Designing an antibody Fv against a cupin protein

A valine ends the target's chain, and in the starting design both the heavy chain and the light chain rest against it. The target is a Cupin type-2 domain-containing protein from Alphaproteobacteria, and the site consists mostly of loops, including a highly charged N-terminal stretch. All structures and effects on binding described here are computed predictions, not laboratory measurements.

Target sequence: MKAERKREPVKDASHLYEVERRAYHLERPGFRIAELQLSPTQKVPWHSHSNISDTFYVLQGTMRLFLQEPKQEVILQPGESFVAAIGRPHLVTNGGQTSLTFLIMQGVGEYDYVPLV

Starting design: VH: EVQLVESGPALVKPTQTLTLTCSFSGFSLDDPYITISWIRQPPGKALEWLALISFYGKFGYITYSSSLKTRLTISKDTSKSQVVLTMTNMDPVDTATYYCARLVKLEKVLGRPFDLWGRGTLVTVSS VL: QPVLTQPPSASGTPGQRVTISCSGSSSNIGFYGVSWYQQVPGTAPKLLIYGNNKRPSGVPDRFSGSKSATSASLAISGLQSEDEADYYCAAVDDSGSVSVVFGGGTKLTVL

Predicted structure:
């Protein structure tokens, strides 16, 4: 039986979790700006990115962001931002009772999506 | 051949530190869809997950069972194709078969199943 | 407390359909779904079902799975004597640090 080949990382995570709305405002090699809208029960599951950081900027609602290495919880209101560094695992949740709308500025580097679990 | 093999002592005295090794072949941990976990099963009892480790890129991820995290350390040696679990302060209640298992994303669904298991190694903690 | 709950035992006669339940929460089964494992005594567990209802290659189609809200069910139709085993559900849980949780297991007896 042959050895298994290494699999390629996910380059398009749009099918891996549900959101109310997704839009792309800018996409260039190595950088993009996406807008996501999450219901109170939707979330972006635990994951990391190998080559890029995520900068979150909240537009409406409240973000409750969980991170590891080190463990951290961050609450973001509209107009606030936070950077999940390259390689840092994070979980994006809606911290309120209405839709959460935010920008993700992702870069600079080759995008991937590395699910933790 | 794709496989995982557990090795370690069959007998450990109370208070000693257990060290278990999972040797794997036929696949690379440098794969974003693969992690290795340790799971244990006391005789006649349920499966209990202990820890996992991923190796993709330079930023590996490690997580532990919350109830056991102060006693567990998981590490890797990619040059030897091995994952090591260390569990401190062993007690007779820790007597169990210890499995290493591979978590893998098989399709575009959330969650990763354990698709490959080692045969397990029985560790008895007794004076 | 994110504990997956299974009945401790189940039974059926050859040819019957048996179901095994698994109750979880929104932080595990409800979001991440469920996988199911068969364990014949003295052997390692074997994957039966992943992604709630998908069968890996080599698992007979008489094994099926389903999920409703935060609960899951394994069904075995056309029950056979070799199906006598322990069955476990499992799920990713994110109520604290990300982890994996197993159900307590169900011992299936074929009468």
């Amino acid at each position: 039986m042959k050895a298994e080949r290494k699999r390629e990382p996910v380059k398009d995570a749009s099918h891996l979790y549900e959101v109310e709305r997704r839009a792309y405002h800018l996409e260039r090699p190595g950088f993009r700006i996406a807008e996501l809208q999450l219901s109170p029960t939707q979330k972006v599951p635990w994951h990391s990115h190998s080559n890029i950081s995520d900068t979150f900027y909240v537009l409406q609602g409240t973000m409750r962001l969980f991170l590891q290495e080190p463990k951290q919880e961050v609450i973001l209101q509209p107009g606030e931002s936070f950077v999940a560094a390259i390689g840092r695992p994070h979980l994006v949740t809606n911290g309120g009772q209405t839709s959460l709308t935010f920008l993700i500025m992702q870069g600079v580097g080759e995008y991937d999506y590395v699910p933790l679990v | 051949e794709v496989q995982l093999v557990e090795s370690g002592p069959a007998l450990v005295k109370p208070t000693q530190t257990l060290t278990l090794t999972c040797s794997f072949s036929g696949f690379s941990l440098d794969d974003p869809y693969i992690t290795i976990s340790w799971i244990r099963q006391p005789p006649g009892k349920a499966l209990e997950w202990l820890a996992l480790i991923s190796f993709y890129g330079k930023f590996g991820y490690i997580t532990y069972s919350s109830s056991l995290k102060t006693r567990l350390t998981i590490s890797k040696d990619t040059s030897k194709s091995q994952v090591v679990l260390t569990m401190t302060n062993m007690d007779p209640v820790d007597t169990a078969t210890y499995y290493c298992a591979r978590l893998v994303k098989l399709e575009k669904v959330l969650g990763r199943p354990f698709d490959l298991w080692g045969r397990g190694t029985l560790v008895t903690v007794s004076s | 407390q994110p504990v997956l709950t299974q009945p401790p035992s189940a039974s059926g006669t050859p040819g019957q359909r048996v179901t095994i339940s698994c109750s979880g929460s929104s932080s595990n089964i409800g979001f991440y779904g469920v996988s199911w494992y068969q364990q014949v005594p003295g052997t390692a567990p074997k994957l039966l079902i992943y992604g709630n209802n998908k069968r890996p290659s080599g698992v007979p189609d008489r094994f099926s799975g389903s999920k409703s809200a935060t609960s899951a069910s394994l069904a075995i139709s056309g029950l056979q004597s070799e199906d006598e085993a322990d069955y476990y559900c499992a799920a990713v849980d994110d109520s604290g640090s990300v982890s994996v949780v197993f159900g307590g297991g169900t011992k299936l007896t074929v009468l």

Residues are numbered sequentially along each chain, not by an antibody scheme. Each trial mutates the baseline, meaning the best design so far.

1. What happens with heavy-chain Y33V and light-chain V98W? The variant is predicted to bind far worse, and the starting design remains the baseline. Heavy-chain Tyr33 in CDR-H1 lies against target Arg7, Val10 and Pro115 and hydrogen-bonds to the Val10 backbone, while light-chain Val98 in CDR-L3 touches target Trp46 and Val117. The variant cannot be placed reliably, so lost reach at 33 and crowding at 98 are only possible explanations.

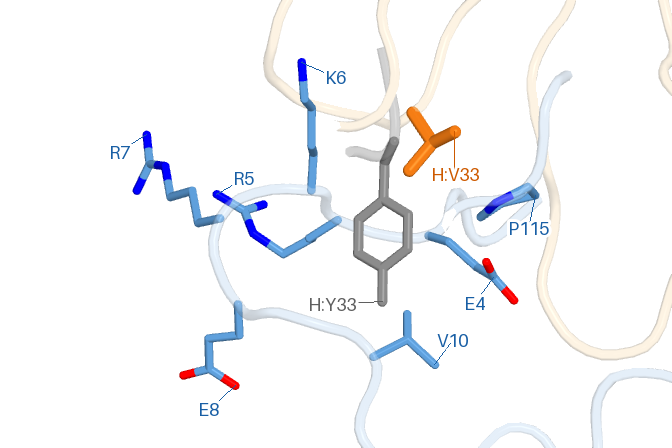
Heavy-chain Y33V, with the old side chain gray and the new one orange, is shown with target Glu4 through Glu8, Val10 and Pro115 in blue. The close-ups each come from a single predicted structure, whose polar contacts are dashed; some don't hold up in repeat predictions, and the text doesn't count them.

2. How do heavy-chain D30E and D31S fare in CDR-H1? Predicted affinity is lower, so neither is kept. Heavy-chain Asp30 forms a salt bridge with target Lys6, whereas the longer glutamate finds no lasting partner. Serine at 31 still touches Lys6 but gives up the aspartate's hydrogen bond to the target Arg7 backbone. Short acidic side chains seem to suit this basic stretch.

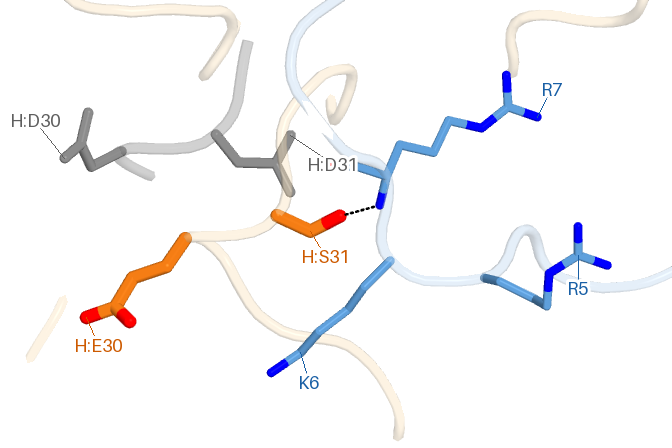
Heavy-chain D30E and D31S are shown with target Arg5, Lys6 and Arg7.

3. What comes of heavy-chain V104N with light-chain S97D? The pair is predicted to improve binding and enters the baseline. In CDR-H3, valine only grazes target Arg7, while asparagine hydrogen-bonds to it. In CDR-L3, serine hardly reaches target Gln68 and Lys71, while aspartate forms a salt bridge with Lys71. Each mutation gives a basic residue a polar partner, and either or both could account for the gain.

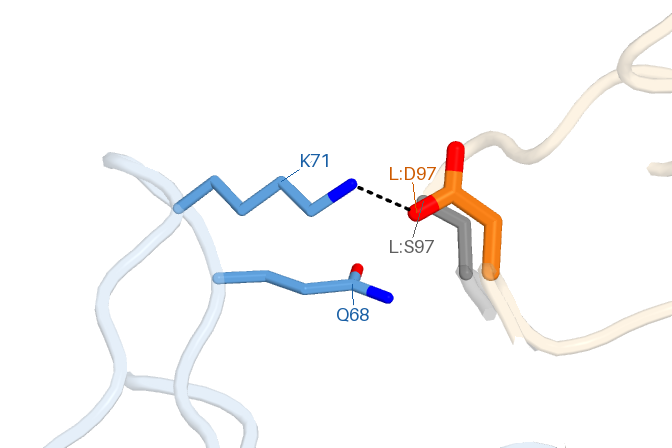
Light-chain S97D is shown with target Gln68 and Lys71.

4. What if heavy-chain G26K and F59L accompany light-chain D94T? Predicted affinity is much lower, and the baseline stands. Heavy-chain Phe59 in CDR-H2 spans target Ser50, Ile86 and Gly87, but leucine reaches only Gly87. Light-chain Thr94 in CDR-L3 touches target Trp46 and lacks the aspartate's salt bridge to Lys43. Heavy-chain Lys26 keeps its backbone hydrogen bond to target Glu4 and adds contact with Ala3, so the lost ring and bridge are likelier causes.

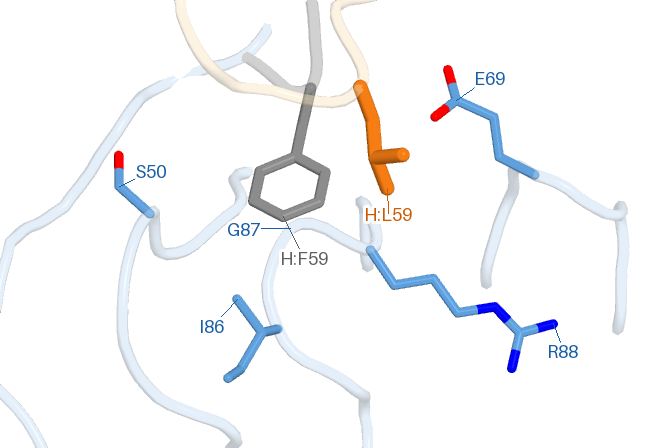
Heavy-chain F59L is shown with target Ser50, Glu69, Ile86, Gly87 and Arg88.

5. What is the effect of heavy-chain Y56M and light-chain V92F? Predicted affinity is about the same, and the pair is not adopted. Heavy-chain Tyr56 in CDR-H2 rests on target Pro9 and Val114. Flexible methionine keeps Val114 and trades Pro9 for target Trp46, His47, Pro89 and Leu116. Light-chain position 92 in CDR-L3 meets target Val117 with either side chain. Touching more residues need not raise predicted affinity.

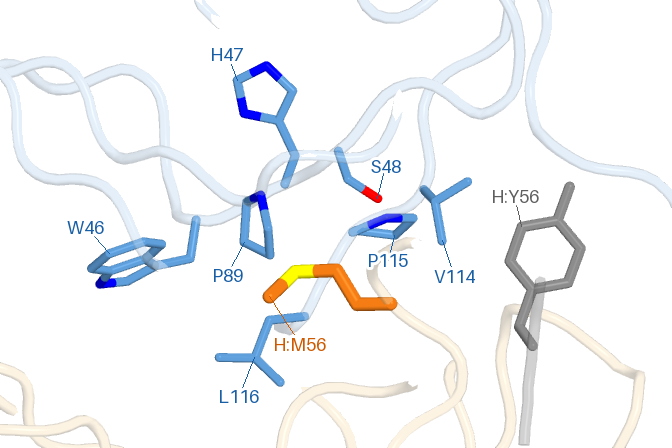
Heavy-chain Y56M, with the old binder laid onto the new pose, is shown with target Trp46, His47, Pro89, Val114 and Leu116.

6. Where do heavy-chain S28N and Y33M lead? Predicted binding is essentially unchanged, and the baseline stays. Serine and asparagine at 28 in CDR-H1 both touch target Lys6. Methionine at 33 cannot make tyrosine's hydrogen bond to the target Val10 backbone, but it lies along Arg7, Val10 and Pro115. A long nonpolar side chain can apparently stand in for the ring.

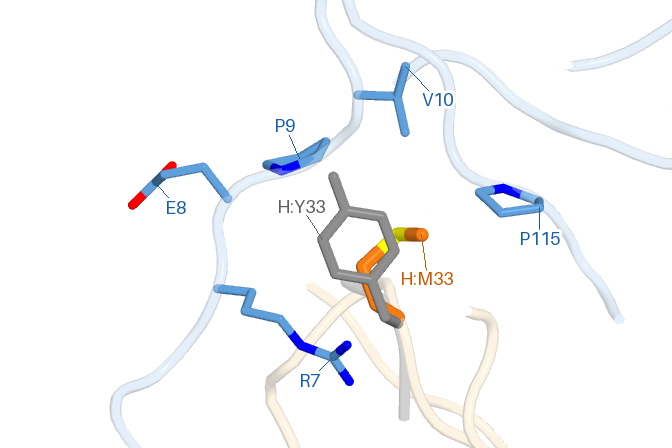
Heavy-chain Y33M is shown with target Arg7 through Val10 and Pro115.

7. How does the design respond to heavy-chain S28R and R112K? It is predicted to bind much worse, so both are dropped. Heavy-chain Arg112 in CDR-H3 leans on target Val117 and hydrogen-bonds to the Pro115 backbone; lysine retains only the Val117 contact. Arginine at 28 touches target Lys6 as serine does, but brings like charges together. Repulsion, the missing guanidinium group or both may be responsible.

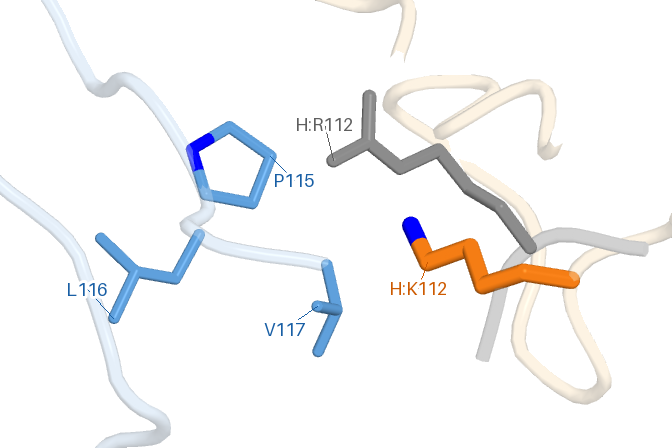
Heavy-chain R112K is shown with target Pro115, Leu116 and Val117.

8. What do heavy-chain Y33A and light-chain Y32F do? They are predicted to impair binding severely and are set aside. In the baseline, heavy-chain Tyr33 contacts target Arg7 and the Val10 backbone, while light-chain Tyr32 in CDR-L1 merely brushes target Pro45 and Trp46. Cutting position 33 down to a methyl group is the more plausible cause, but there is no dependable model of this complex to confirm it.

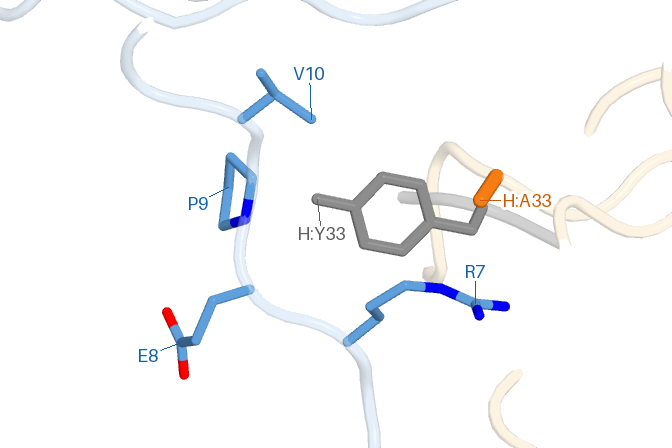
Heavy-chain Y33A is shown with target Arg7, Glu8, Pro9 and Val10.

9. What follows from heavy-chain P32V, Y33K and I34F together? Predicted affinity is far lower, and none is retained. Heavy-chain Pro32 lies along target Arg7, Glu8 and Pro9, with its neighbor Tyr33 engaging Arg7 and Val10 and Ile34 just reaching Arg7. None of the replacements holds a stable contact, the binder shifts, and its backbone hydrogen bond to target Glu4 disappears. Losing the rigid proline may reshape CDR-H1, and lysine may be repelled by Arg7.

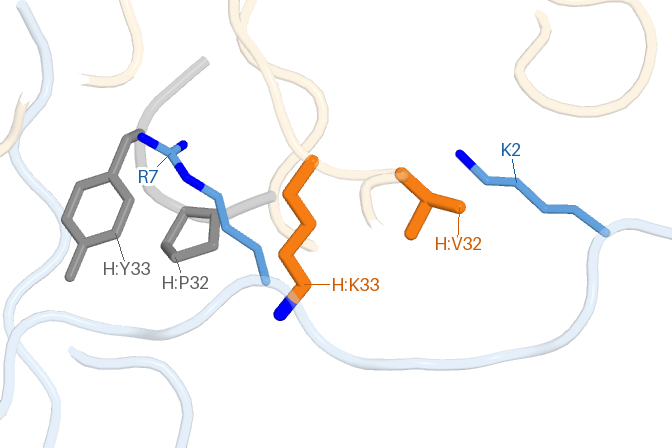
Heavy-chain P32V and Y33K, with the old binder laid onto the new pose, are shown with target Lys2 and Arg7.

10. How about heavy-chain L116P with light-chain D94M? This variant is predicted to bind far worse, leaving the baseline in place. Light-chain Met94 touches target Trp46 but has no charge to sustain the salt bridge to Lys43. Heavy-chain position 116 has no persistent target contact before or after, though proline could distort CDR-H3. In keeping with that, heavy-chain Lys105 and Arg112 lose their hydrogen bonds to target Arg7 and Pro115, respectively.

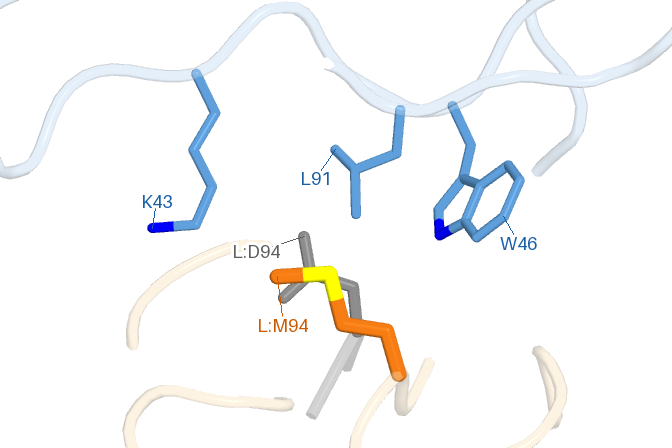
Light-chain D94M is shown with target Lys43, Trp46 and Leu91.

11. What results from heavy-chain Y56H and R112L? They are predicted to impair binding and are not kept. The smaller histidine ring stays on target Val114 but loses Pro9. Leucine at 112 still touches target Val117, yet its side chain cannot donate a hydrogen bond to the Pro115 backbone. As with lysine earlier, contact with Val117 alone may not replace what arginine offers.

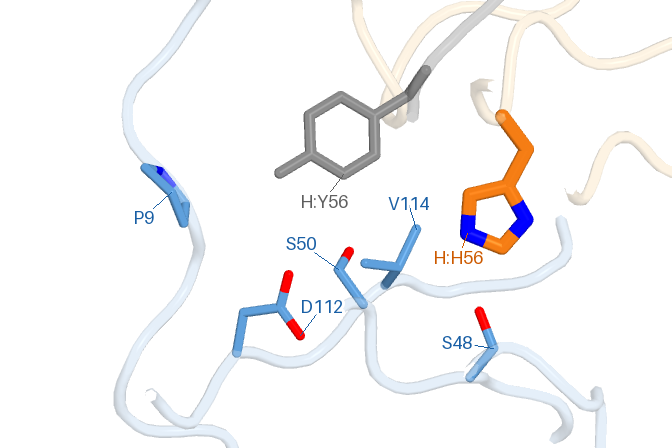
Heavy-chain Y56H is shown with target Pro9, Ser48, Ser50, Asp112 and Val114.

12. How do heavy-chain N104I and light-chain D94E compare with the baseline? Predicted affinity is much lower, and both are discarded. Nonpolar isoleucine scarcely meets target Arg7, to which asparagine hydrogen-bonds, and the bonds from heavy-chain Lys105 to Arg7 and heavy-chain Arg112 to target Pro115 also go. Glutamate preserves the salt bridge to target Lys43. That points toward position 104, although the longer acid may carry its own cost.

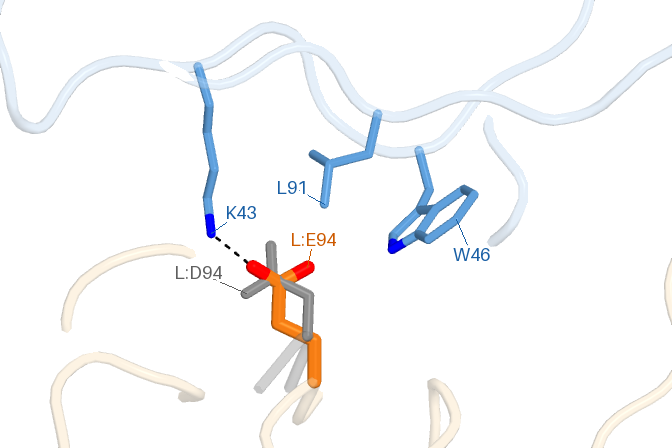
Light-chain D94E is shown with target Lys43, Trp46 and Leu91.

13. What happens with heavy-chain G26N and K105R? The variant is predicted to bind better and becomes the baseline. Arginine at 105 in CDR-H3 keeps the backbone hydrogen bond to target Arg7 and also reaches target Leu16, touching it and bonding to its backbone. Asparagine at 26 keeps the backbone pairing with target Glu4 and adds Ala3. These additions may outweigh the loss of heavy-chain Tyr33's hydrogen bond to target Val10.

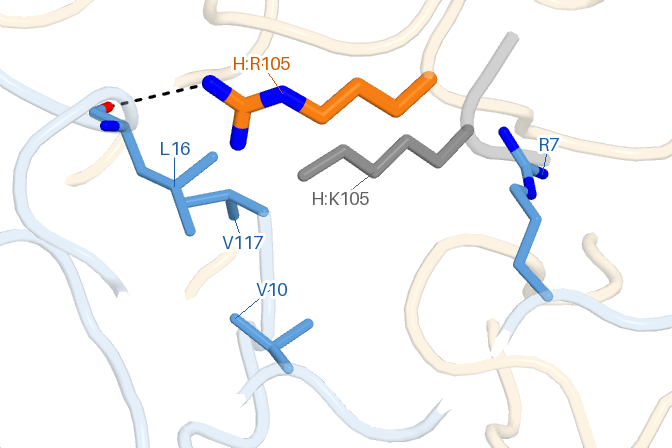
Heavy-chain K105R is shown with target Arg7, Val10, Leu16 and Val117.

14. What is the effect of heavy-chain N26G and F59Y? Predicted affinity is lower, so the baseline holds. Glycine retains the backbone bond to target Glu4 but gives up Ala3, and tyrosine covers target Ile86 and Gly87 without phenylalanine's contact with Ser50. Light-chain Tyr32 also leaves target Val117. Looser packing may explain the decline, despite new hydrogen bonds from heavy-chain Arg112 to the target's C-terminal backbone.

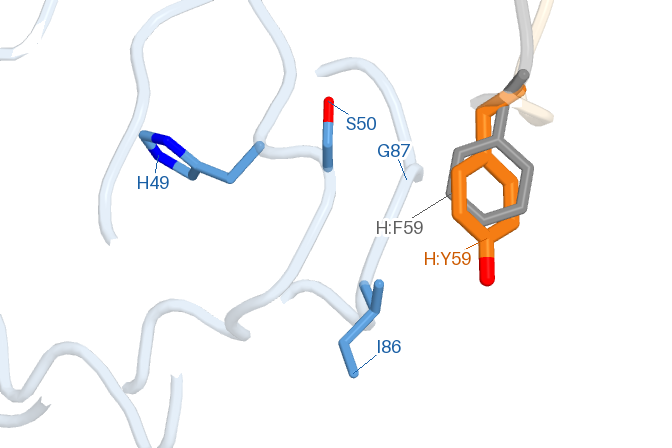
Heavy-chain F59Y is shown with target His49, Ser50, Ile86 and Gly87.

15. What comes of heavy-chain N26G, F59Y and P113A? The set is predicted to improve binding and forms the new baseline. Only P113A distinguishes it from the previous variant, yet neither proline nor alanine at this CDR-H3 position steadily touches the target. Heavy-chain Gly26 again keeps target Glu4 and loses Ala3, but heavy-chain Tyr59 now reaches target Ser50 as well as Ile86 and Gly87. Heavy-chain Ser28, Tyr33 and Leu52 gain contact with target Lys6, Leu16 and Val117, respectively. Alanine presumably acts indirectly, letting the loop settle differently.

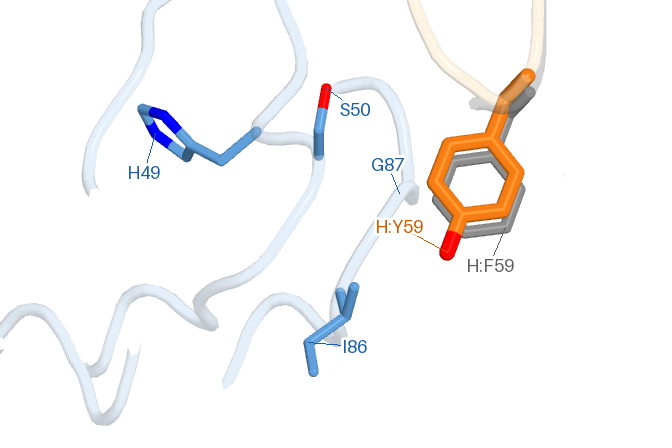
Heavy-chain F59Y is shown alongside target His49, Ser50, Ile86 and Gly87.

16. How do heavy-chain P32L and R105L fare? They are predicted to impair binding greatly, and neither is adopted. Heavy-chain Pro32 rests on target Arg7, Glu8 and Val10, whereas leucine meets Pro9 and Val114. At 105, hydrogen bonds with target Arg7 and Val117 give way to nonpolar contact with Pro115, Leu116 and Val117. The binder shifts, suggesting that the proline, the arginine or both help to position it.

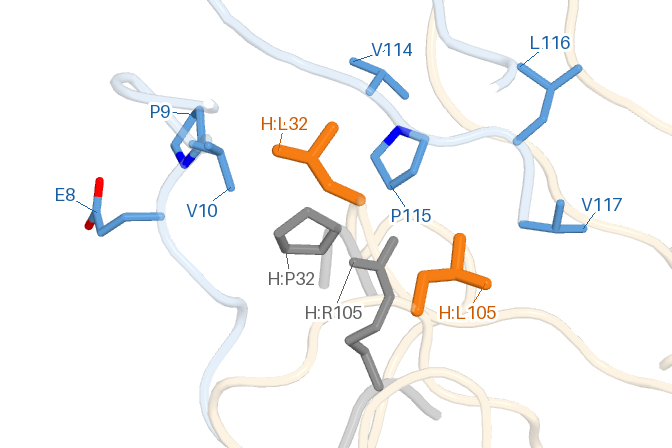
Heavy-chain P32L and R105L are shown with target Glu8 through Val10 and Val114 through Val117.

17. What do heavy-chain K58S and light-chain Y32D do? Predicted affinity is far lower, and the baseline is unchanged. Heavy-chain Lys58 in CDR-H2 touches target Ser50 and hydrogen-bonds to Asn51, which serine may be too short to reach. Light-chain Tyr32 only skims target Pro45, though a charge there could be unfavorable. The variant's placement is too uncertain for contacts to explain the result.

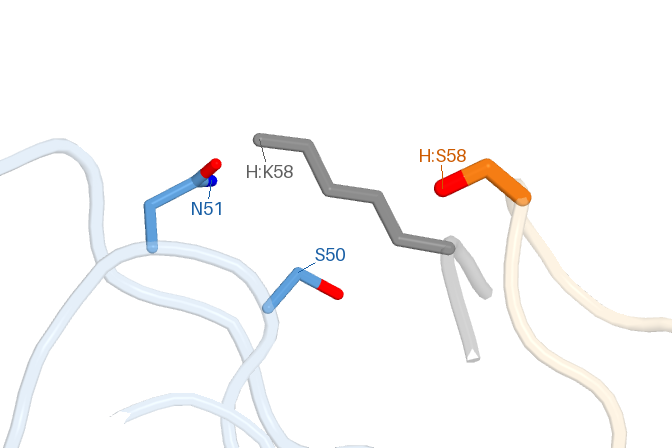
Heavy-chain K58S, with the variant laid onto the earlier design's pose, is shown with target Ser50 and Asn51.

The best design overall comes from trial 15 and differs from the start by heavy-chain F59Y, V104N, K105R and P113A and light-chain S97D. It is predicted to bind far better than the starting design, with a confidently modelled interface.

Final design: VH: EVQLVESGPALVKPTQTLTLTCSFSGFSLDDPYITISWIRQPPGKALEWLALISFYGKYGYITYSSSLKTRLTISKDTSKSQVVLTMTNMDPVDTATYYCARLNRLEKVLGRAFDLWGRGTLVTVSS VL: QPVLTQPPSASGTPGQRVTISCSGSSSNIGFYGVSWYQQVPGTAPKLLIYGNNKRPSGVPDRFSGSKSATSASLAISGLQSEDEADYYCAAVDDSGDVSVVFGGGTKLTVL

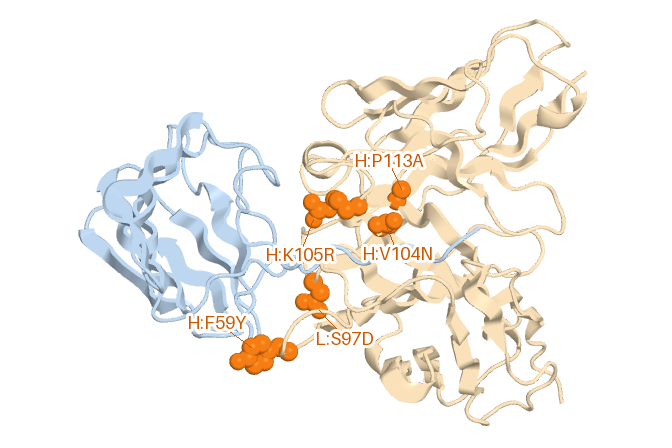
The whole final complex is shown with the target pale blue, the binder pale orange and the side chains that differ from the start as orange spheres.

What does this target want from a binder? The predictions favor acidic or polar partners for its basic residues: heavy-chain Asp30 for target Lys6, heavy-chain Asp31 and Asn104 for target Arg7, and light-chain Asp94 and Asp97 for target Lys43 and Lys71. Around target Val117, they favor arginines at heavy-chain 105 and 112 to bond with the backbone, along with nonpolar side chains at light-chain 92 and 98. Elsewhere in the heavy chain, they favor proline at 32, a large uncharged residue such as tyrosine or methionine at 33 and 56, lysine at 58, an aromatic ring at 59 and, in the setting tested, alanine at 113.

Predicted affinity is lower in variants that put a small or charged residue at heavy-chain 33, replace light-chain Asp94, or exchange the hydrogen-bonding residues of CDR-H3 for nonpolar ones. These mutations are best avoided, although each is tested only alongside others and its individual cost is an inference.